The binder covers a largely hydrophobic stretch of beta strands on a bacterial cupin type-1 domain-containing protein, along with the loops and short helix at its edges. Every structure and binding effect here comes from computation, not measurement.

Target sequence: MLVRRLSETPVEEWHRLRTHVLMDAGELGARHLSVTWIVLPGGAEQQLRSHEEAEQAYVVVRGSGTMSVAGDTQSVAEGDLILVPPATEHSMRNDGSEDFACLSIQSPPVAAEELYSDQLAEVAGYDDEDEY

Starting design, a 66-residue minibinder: NKDEEILQEVFELAQKFEKEMDEIEEEEEKAGADSAEEERRFRRMKFRAKMEFLLELKEVVKKMNQ

Predicted complex (target, then binder):
Amino acid sequence: MLVRRLSETPVEEWHRLRTHVLMDAGELGARHLSVTWIVLPGGAEQQLRSHEEAEQAYVVVRGSGTMSVAGDTQSVAEGDLILVPPATEHSMRNDGSEDFACLSIQSPPVAAEELYSDQLAEVAGYDDEDEY
Amino acid sequence: NKDEEILQEVFELAQKFEKEMDEIEEEEEKAGADSAEEERRFRRMKFRAKMEFLLELKEVVKKMNQ
């Protein structure tokens, strides 16, 4: 078993969103979960998406935001747990000015590239550092 | 800082869950679960492990932010 610190966690920086991949699919012996820390600055949005095979949980760690799951929209705040069934459309946005941070957990694991592929497509022309 | 403490606790909970699920799967393989009843038993064990992880995680986040 390995101990990982936030300061040593690979950081993927995108123009509007930050993602910290804590446990990627297959990484560090992860066979059952993938875990990502996501930060949405004020006004940022994670666009509508779905994942065919994975169940997901979001846990709000800081701030508040708006989640849409299967077309049902609700405000969420620190400590809230939001479950997203497989193949269910969902999105989130930060209508406020302070950072909205949450944990994103998938079971079975989903590779970070697959989870955030639409954000990868939006990040054009900047690839300063690749620590694979 | 609080973010690093939360993430460290999350990481530890995730590792605990990984180990528990591996143990359940090893037991399932040894049992050779061929009946519907055995299959349901292992599904319930996995479900309980998942729910325990999520509840503990929620408590970690709430405690550290309160």
């Amino acid at each position: 078993m390995l101990v990982r610190r936030l300061s040593e966690t690979p950081v993927e920086e995108w123009h509007r969103l930050r993602t910290h991949v804590l446990m990627d699919a297959g990484e560090l012996g992860a066979r059952h979960l993938s875990v990502t820390w996501i930060v949405l600055p004020g006004g940022a949005e994670q666009q509508l998406r779905s994942h065919e095979e994975a169940e997901q949980a979001y846990v709000v760690v800081r701030g508040s935001g708006t989640m849409s799951v299967a077309g049902d929209t609700q405000s969420v705040a620190e400590g809230d747990l939001i479950l997203v069934p497989p193949a269910t459309e969902h999105s989130m946005r930060n209508d406020g000015s302070e950072d909205f941070a949450c944990l994103s957990i998938q079971s079975p694991p989903v590779a970070a590239e697959e989870l955030y592929s639409d954000q990868l497509a939006e990040v054009a022309g900047y690839d300063d550092e690749d620590e694979y | 800082n609080k973010d690093e403490e939360i993430l460290q606790e999350v990481f530890e909970l995730a590792q605990k869950f990984e180990k528990e699920m591996d143990e359940i799967e090893e037991e399932e393989e040894k049992a050779g679960a061929d009946s519907a009843e055995e299959e349901r038993r292992f599904r319930r064990m996995k479900f309980r492990a998942k729910m325990e992880f999520l509840l503990e995680l929620k408590e970690v986040v709430k405690k550290m932010n309160q």

I refer to binder residues by position, so names like W37 always belong to the target. The binder's first helix runs from W37 past M23 to the loop carrying R31 and H32, while its second lies over V59, L81 and I105. Each variant is built on, and compared with, the best design so far, the incumbent.

Swapping E to N at position 18 and K to L at position 58 seems to diminish predicted affinity. The glutamate hydrogen bonds to the backbone of R31, H32 and L33 and rests against M23 and A30, whereas the shorter asparagine reaches only H32. Position 58, on the second helix, only grazes the target with either side chain, apparently offering no compensation.

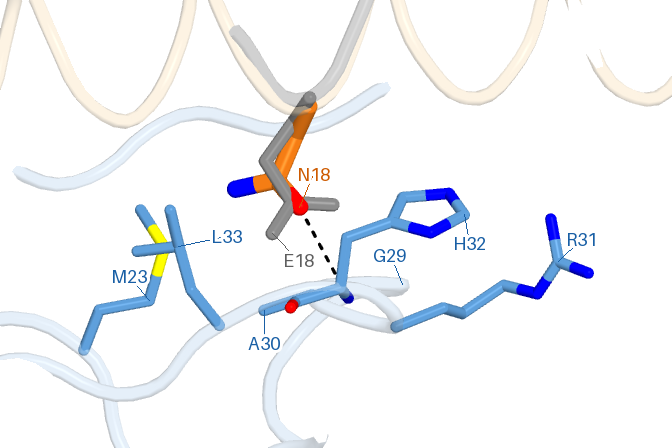
E to N at position 18 beside target R31, H32 and L33, with the old side chain gray, the new one orange and target residues blue. In every panel, a dashed line is a polar contact in that particular model; the text follows the consensus of the predictions, so the two can differ.

Changing E to T at position 18, F to L at 53 and V to H at 61 probably impairs binding severely, according to the prediction. No reliable bound arrangement emerges. The swaps disturb both the loop hydrogen bonds and hydrophobic contacts with L33, I105, V59 and V61, so the blame cannot be divided.

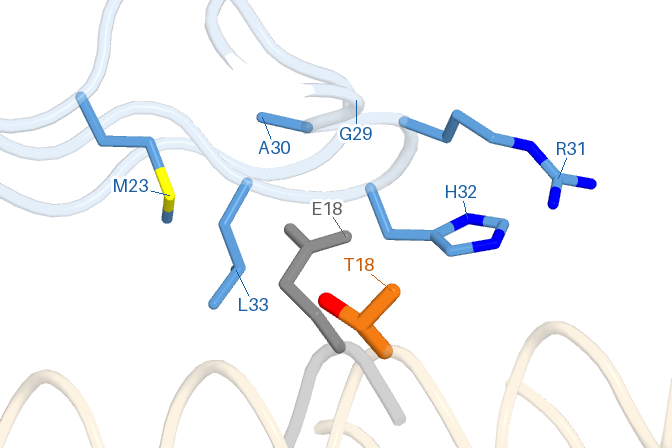
E to T at position 18, with target M23 and the loop from G29 to L33.

Note that D to L at position 3 with L to I at 7 is expected to weaken the complex greatly. Isoleucine keeps the same neighbors, L6, L22 and W37. Leucine at 3 still meets W37 but cannot replace the aspartate's salt bridge to R62. That loss is a plausible cause, though beta branching at 7 may also hurt.

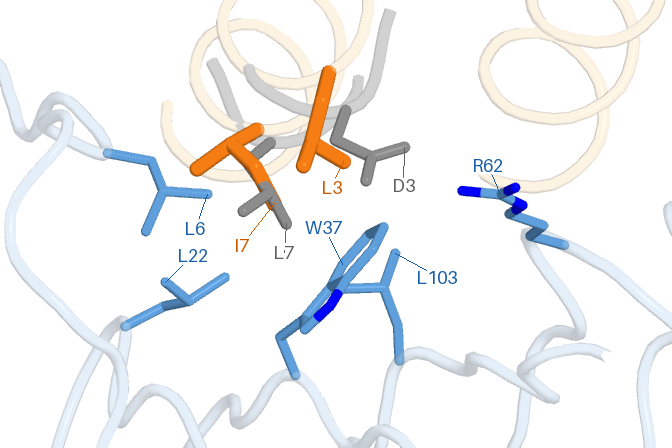
L to I at position 7 and D to L at 3, among target L6, L22, W37 and R62.

The predicted outcome of I to F at position 6, Q to F at 15 and E to L at 18 is a much less stable complex. The binder cannot be placed with confidence. Leucine has no side-chain group for hydrogen bonding to the loop, and the new rings might crowd W37 and L2.

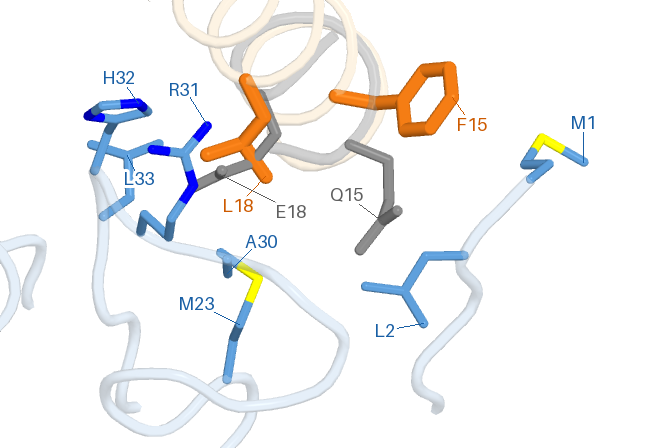
E to L at position 18 and Q to F at 15, near target L2, M23 and H32.

Swapping Q to R at position 8, L to A at 54 and L to Q at 57 seems to cut modelled affinity sharply. The new contacts are uncertain. Originally, position 8 is peripheral, while the leucines cover L81, V59, L103 and I105. Shrinking one and making the other polar would plausibly leave that greasy patch poorly matched.

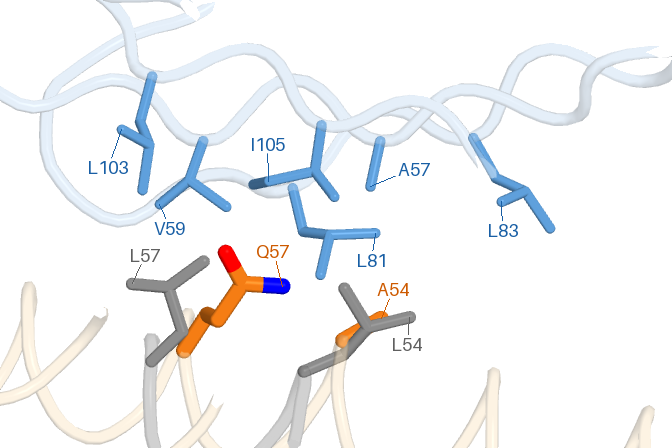
L to Q at position 57 and L to A at 54, over target V59, L81, L103 and I105.

Changing F to L at position 11, L to W at 54 and K to H at 58 probably impairs binding as modelled. Tryptophan hydrogen bonds to E55 and reaches A57, L83 and I105, and histidine meets L81. However, position 11 loses L28, position 7 loses W37 and position 57 loses L103. The bulky ring may gain its contacts by shifting the rest of the binder.

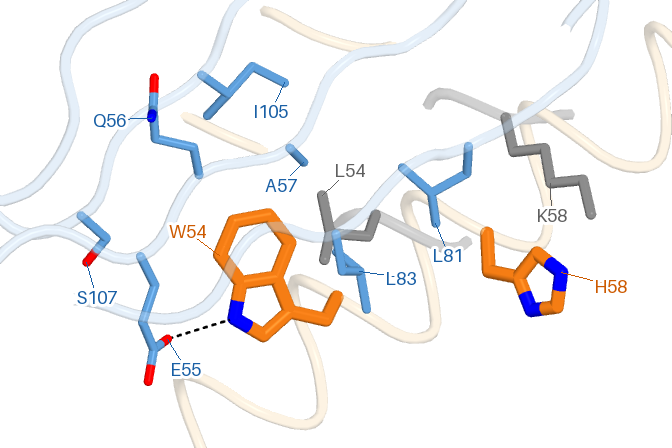
L to W at position 54 and K to H at 58, with target E55, A57, L81 and L83.

E to Y at position 18 with K to S at 50 is expected to weaken the complex substantially. No convincing binding mode results. The lysine only brushes S107, so I suspect the tyrosine fits poorly against the loop, although the pair is not separated.

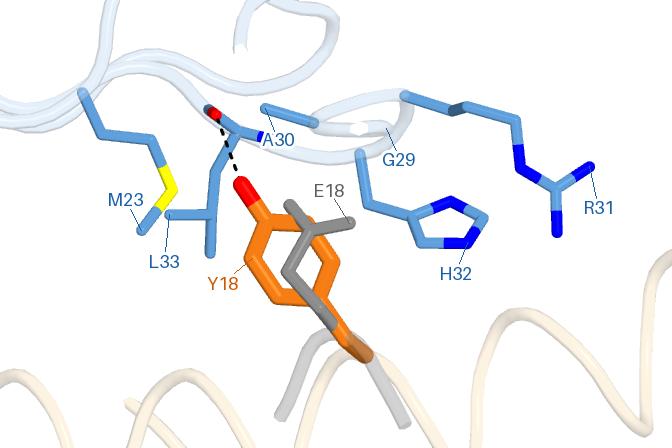
E to Y at position 18, beside target M23, R31 and H32.

The computed outcome of E to L at position 4 and N to Y at 65 is a destabilized complex. Tyrosine keeps the hydrogen bond to the V61 backbone and adds packing against V61, R62 and E78, while position 4 lets go of L6. Extra contact at the binder's tail does not ensure a net gain.

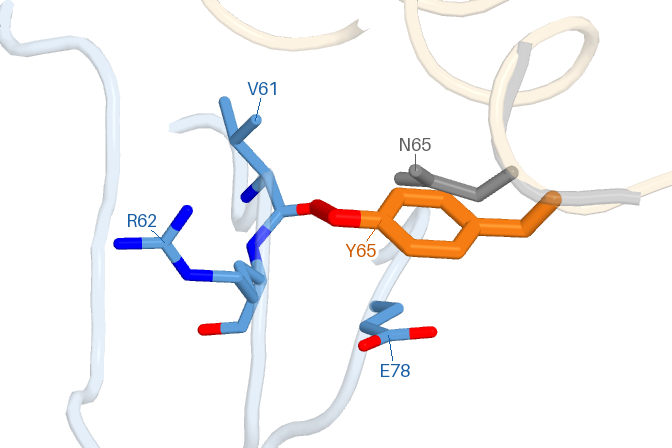
N to Y at position 65, with target V61, R62 and E78.

Swapping E to V at position 4 and D to K at 22 seems to diminish predicted affinity greatly. Neither new residue holds a lasting contact. Position 4 again loses L6, and position 22 gives up a salt bridge to R31 and a hydrogen bond to H32. A positive charge near that arginine is likely unwelcome too.

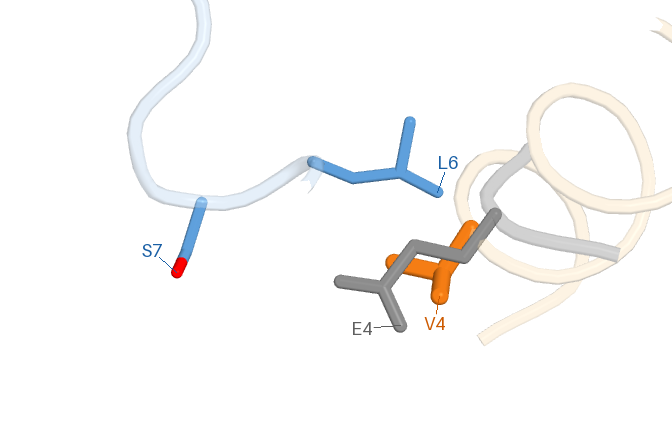
E to V at position 4, near target L6 and S7.

Changing V to M at position 10, E to D at 18 and L to Y at 57 probably does major harm to modelled binding. There is no dependable structure to inspect. Positions 10 and 57 both sit against L103, so enlarging them together could overfill that space, while aspartate shortens the reach toward the loop.

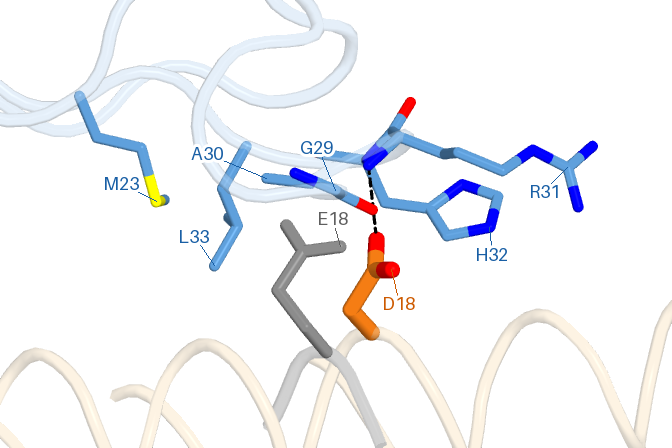
E to D at position 18, with target M23 and residues G29 to L33.

Note that L to A at position 7, E to N at 18 and K to L at 58 are together expected to strengthen the complex. Alanine retains contact with L6, L22 and W37. Asparagine now hydrogen bonds to the backbone of G29, R31 and H32, leucine settles onto V59 and L81, and position 4 gains a hydrogen bond to S7.

This differs from the first variant only at position 7, so the alanine is what turns that loss into a gain. My inference is that a smaller side chain lets the binder seat differently, bringing the other two swaps into play. Whether alanine would help alone is untested. All three carry forward in the new incumbent.

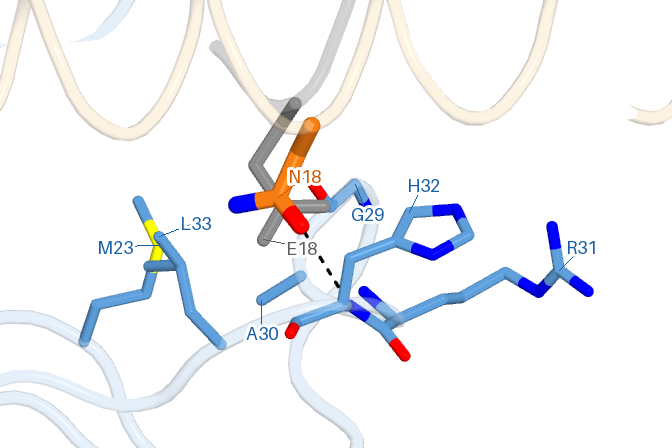
E to N at position 18, alongside target G29, A30, R31 and H32.

The predicted outcome of A to S at position 7, L to A at 57 and N to S at 65 is a less stable complex. Position 7 keeps its neighbors, and position 65 trades its hydrogen bond from the V61 backbone to E78. Alanine at 57 no longer reaches V59, L103 or I105, which looks like the main cost, and position 58 also slips off V59.

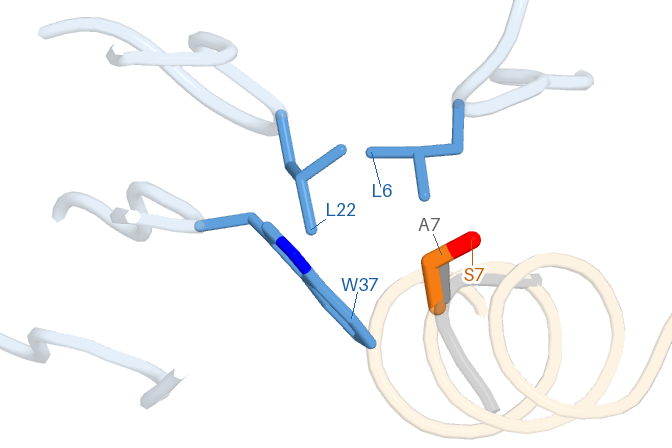
A to S at position 7, among target L6, L22 and W37.

Swapping D to N at position 3, A to L at 14 and F to Y at 17 seems to lower computed affinity drastically. With no trustworthy placement, there are only suspects: removing the charge that pairs with R62, adding bulk against M23, and introducing a hydroxyl beside H32 and L33.

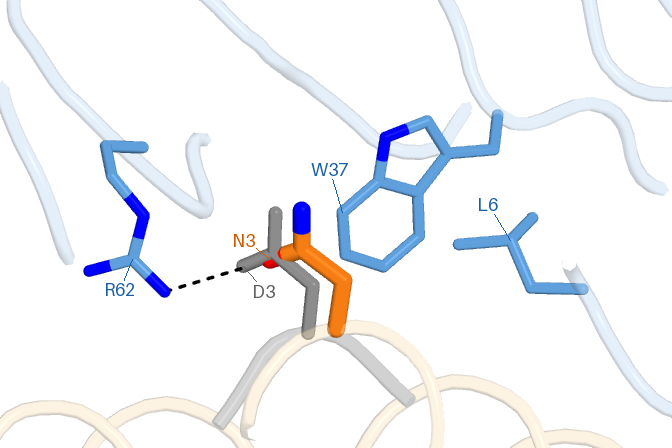
D to N at position 3, with target L6, W37 and R62.

Changing D to V at position 3, E to T at 4 and N to M at 18 probably impairs predicted binding badly. The bound geometry is unresolved. The original residues supply the R62 salt bridge and hydrogen bonds to L6, S7 and the loop, so polar anchors far apart along the first helix change at once.

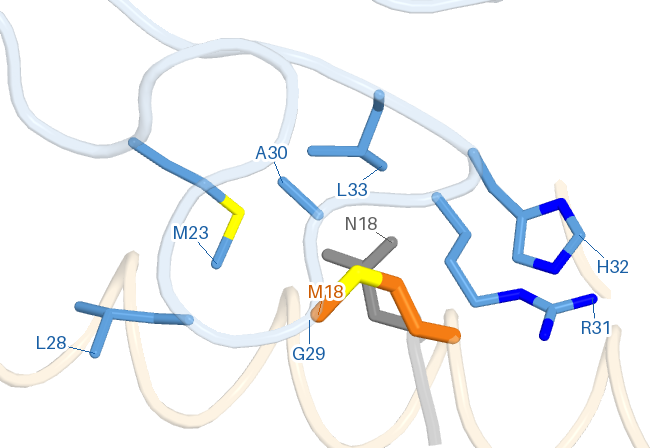
N to M at position 18, near target G29, R31 and H32.

D to T at position 3, N to D at 18 and M to H at 21 are expected to weaken the complex greatly. Aspartate still bonds to the R31 and H32 backbone but not to G29, and histidine adds a hydrogen bond to H32. Threonine keeps W37 but loses R62. Every variant lacking the acid at position 3 fares much worse, which is suggestive, though each carries other swaps.

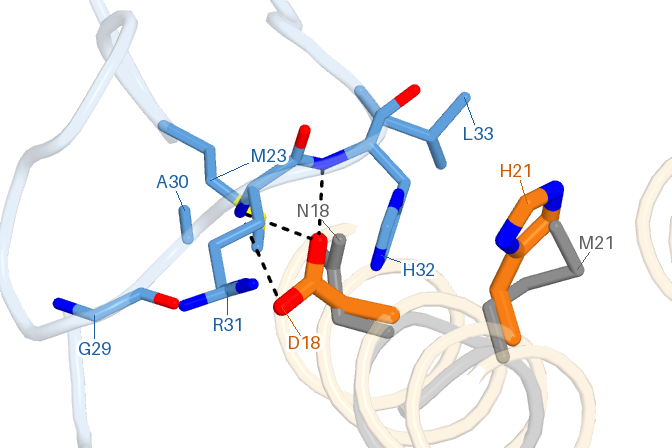
N to D at position 18 and M to H at 21, beside target G29, R31 and H32.

The modelled outcome of Q to M at position 8, E to D at 12 and L to H at 58 is a destabilized complex. Position 8 loses its packing against V3, and position 12 its faint contact with M1. Histidine keeps L81 and bonds to the G79 backbone but leaves V59. The new hydrogen bond apparently does not repay the lost packing.

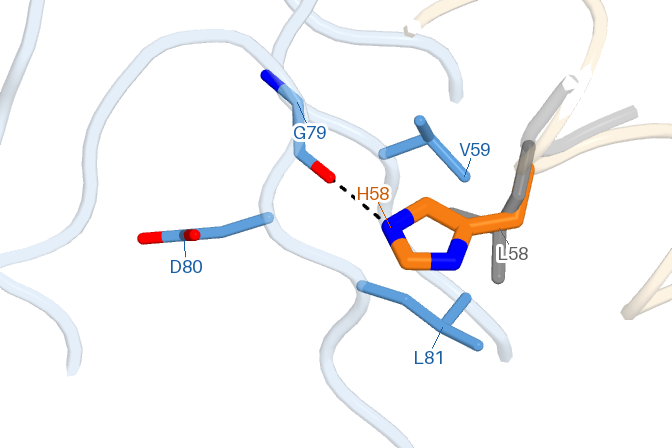
L to H at position 58, with target V59, G79 and L81.

Swapping Q to L at position 15 and F to Q at 47 seems to enhance predicted affinity. Leucine keeps the glutamine's contact with L2 and adds M23, extending the hydrophobic face of the first helix. Position 47 has no persistent target contact before or after, so leucine is the likelier contributor, though it is not tested alone. Both swaps join the incumbent.

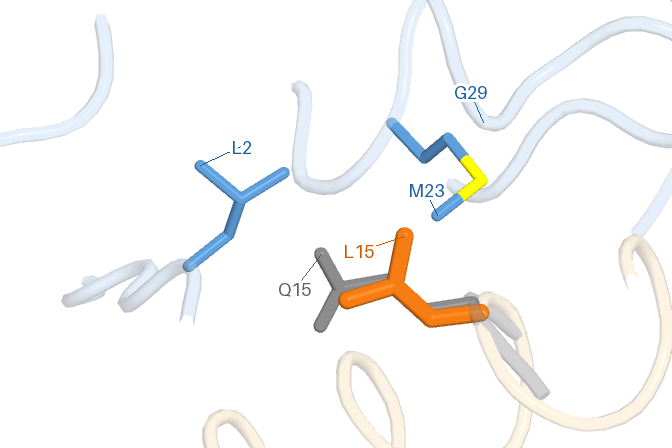
Q to L at position 15, with target L2, M23 and G29.

Changing K to L at position 50 and K to I at 62 probably makes little difference to modelled binding. Position 50 exchanges a salt bridge with E55 for packing against S107, and isoleucine merely skims G79. Gains and losses may cancel, and the incumbent stays.

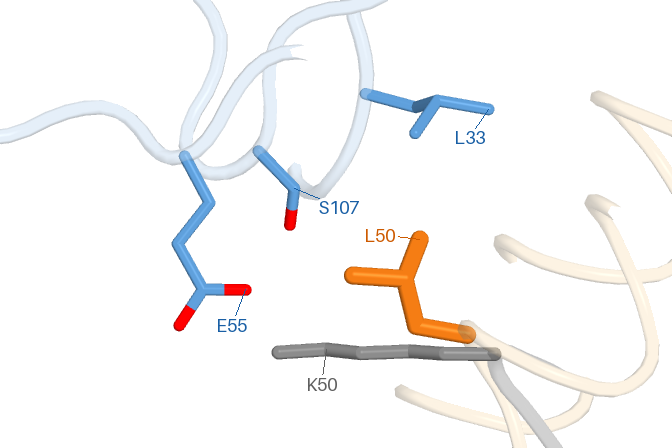
K to L at position 50, near target L33, E55 and S107.

Note that E to D at position 25 with S to G at 35 is expected to leave the complex about as stable. The shorter acid loses its salt bridge to R31 and most of its contact with H32, while position 35, in a binder loop, has no regular target contact. Position 22 also pairs with R31, which may explain the tolerance. Neither swap is kept.

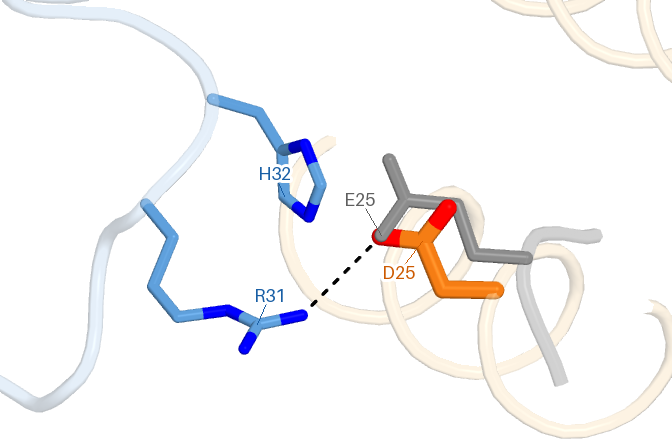
E to D at position 25, beside target R31 and H32.

The best design overall therefore carries L to A at position 7, Q to L at 15, E to N at 18, F to Q at 47 and K to L at 58. It is predicted to bind far better than the start, with a confidently modelled interface.

Final sequence: NKDEEIAQEVFELALKFNKEMDEIEEEEEKAGADSAEEERRFRRMKQRAKMEFLLELLEVVKKMNQ

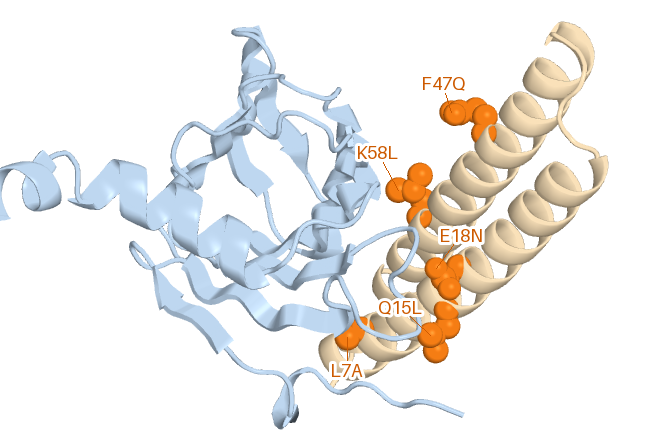
The whole final complex, with the target pale blue, the binder pale orange and side chains that differ from the start as orange spheres.

For this target, the predictions favor a closely fitted hydrophobic face with polar anchors around it. That means alanine at position 7 against L6, L22 and W37, leucine at 15 beside L2 and M23, and leucines at 57 and 58 over the patch formed by V59, L81, L103 and I105. Valine at 10, alanine at 14 and phenylalanines at 11, 17 and 53 fill out the face. At the edges, the favored design has acids at 3 and 22 for R62 and R31, glutamate at 4 for L6 and S7, and a residue at 18 that hydrogen bonds to the loop backbone. Asparagine there and leucine at 58 come out ahead only in company with alanine at 7.

The salt bridges from positions 25 and 50 look dispensable. With the caveat that these swaps come in groups, the predictions argue against removing the acids at 3, 4 or 22, putting hydrophobic or aromatic residues at 18, and making position 57 small, polar or oversized.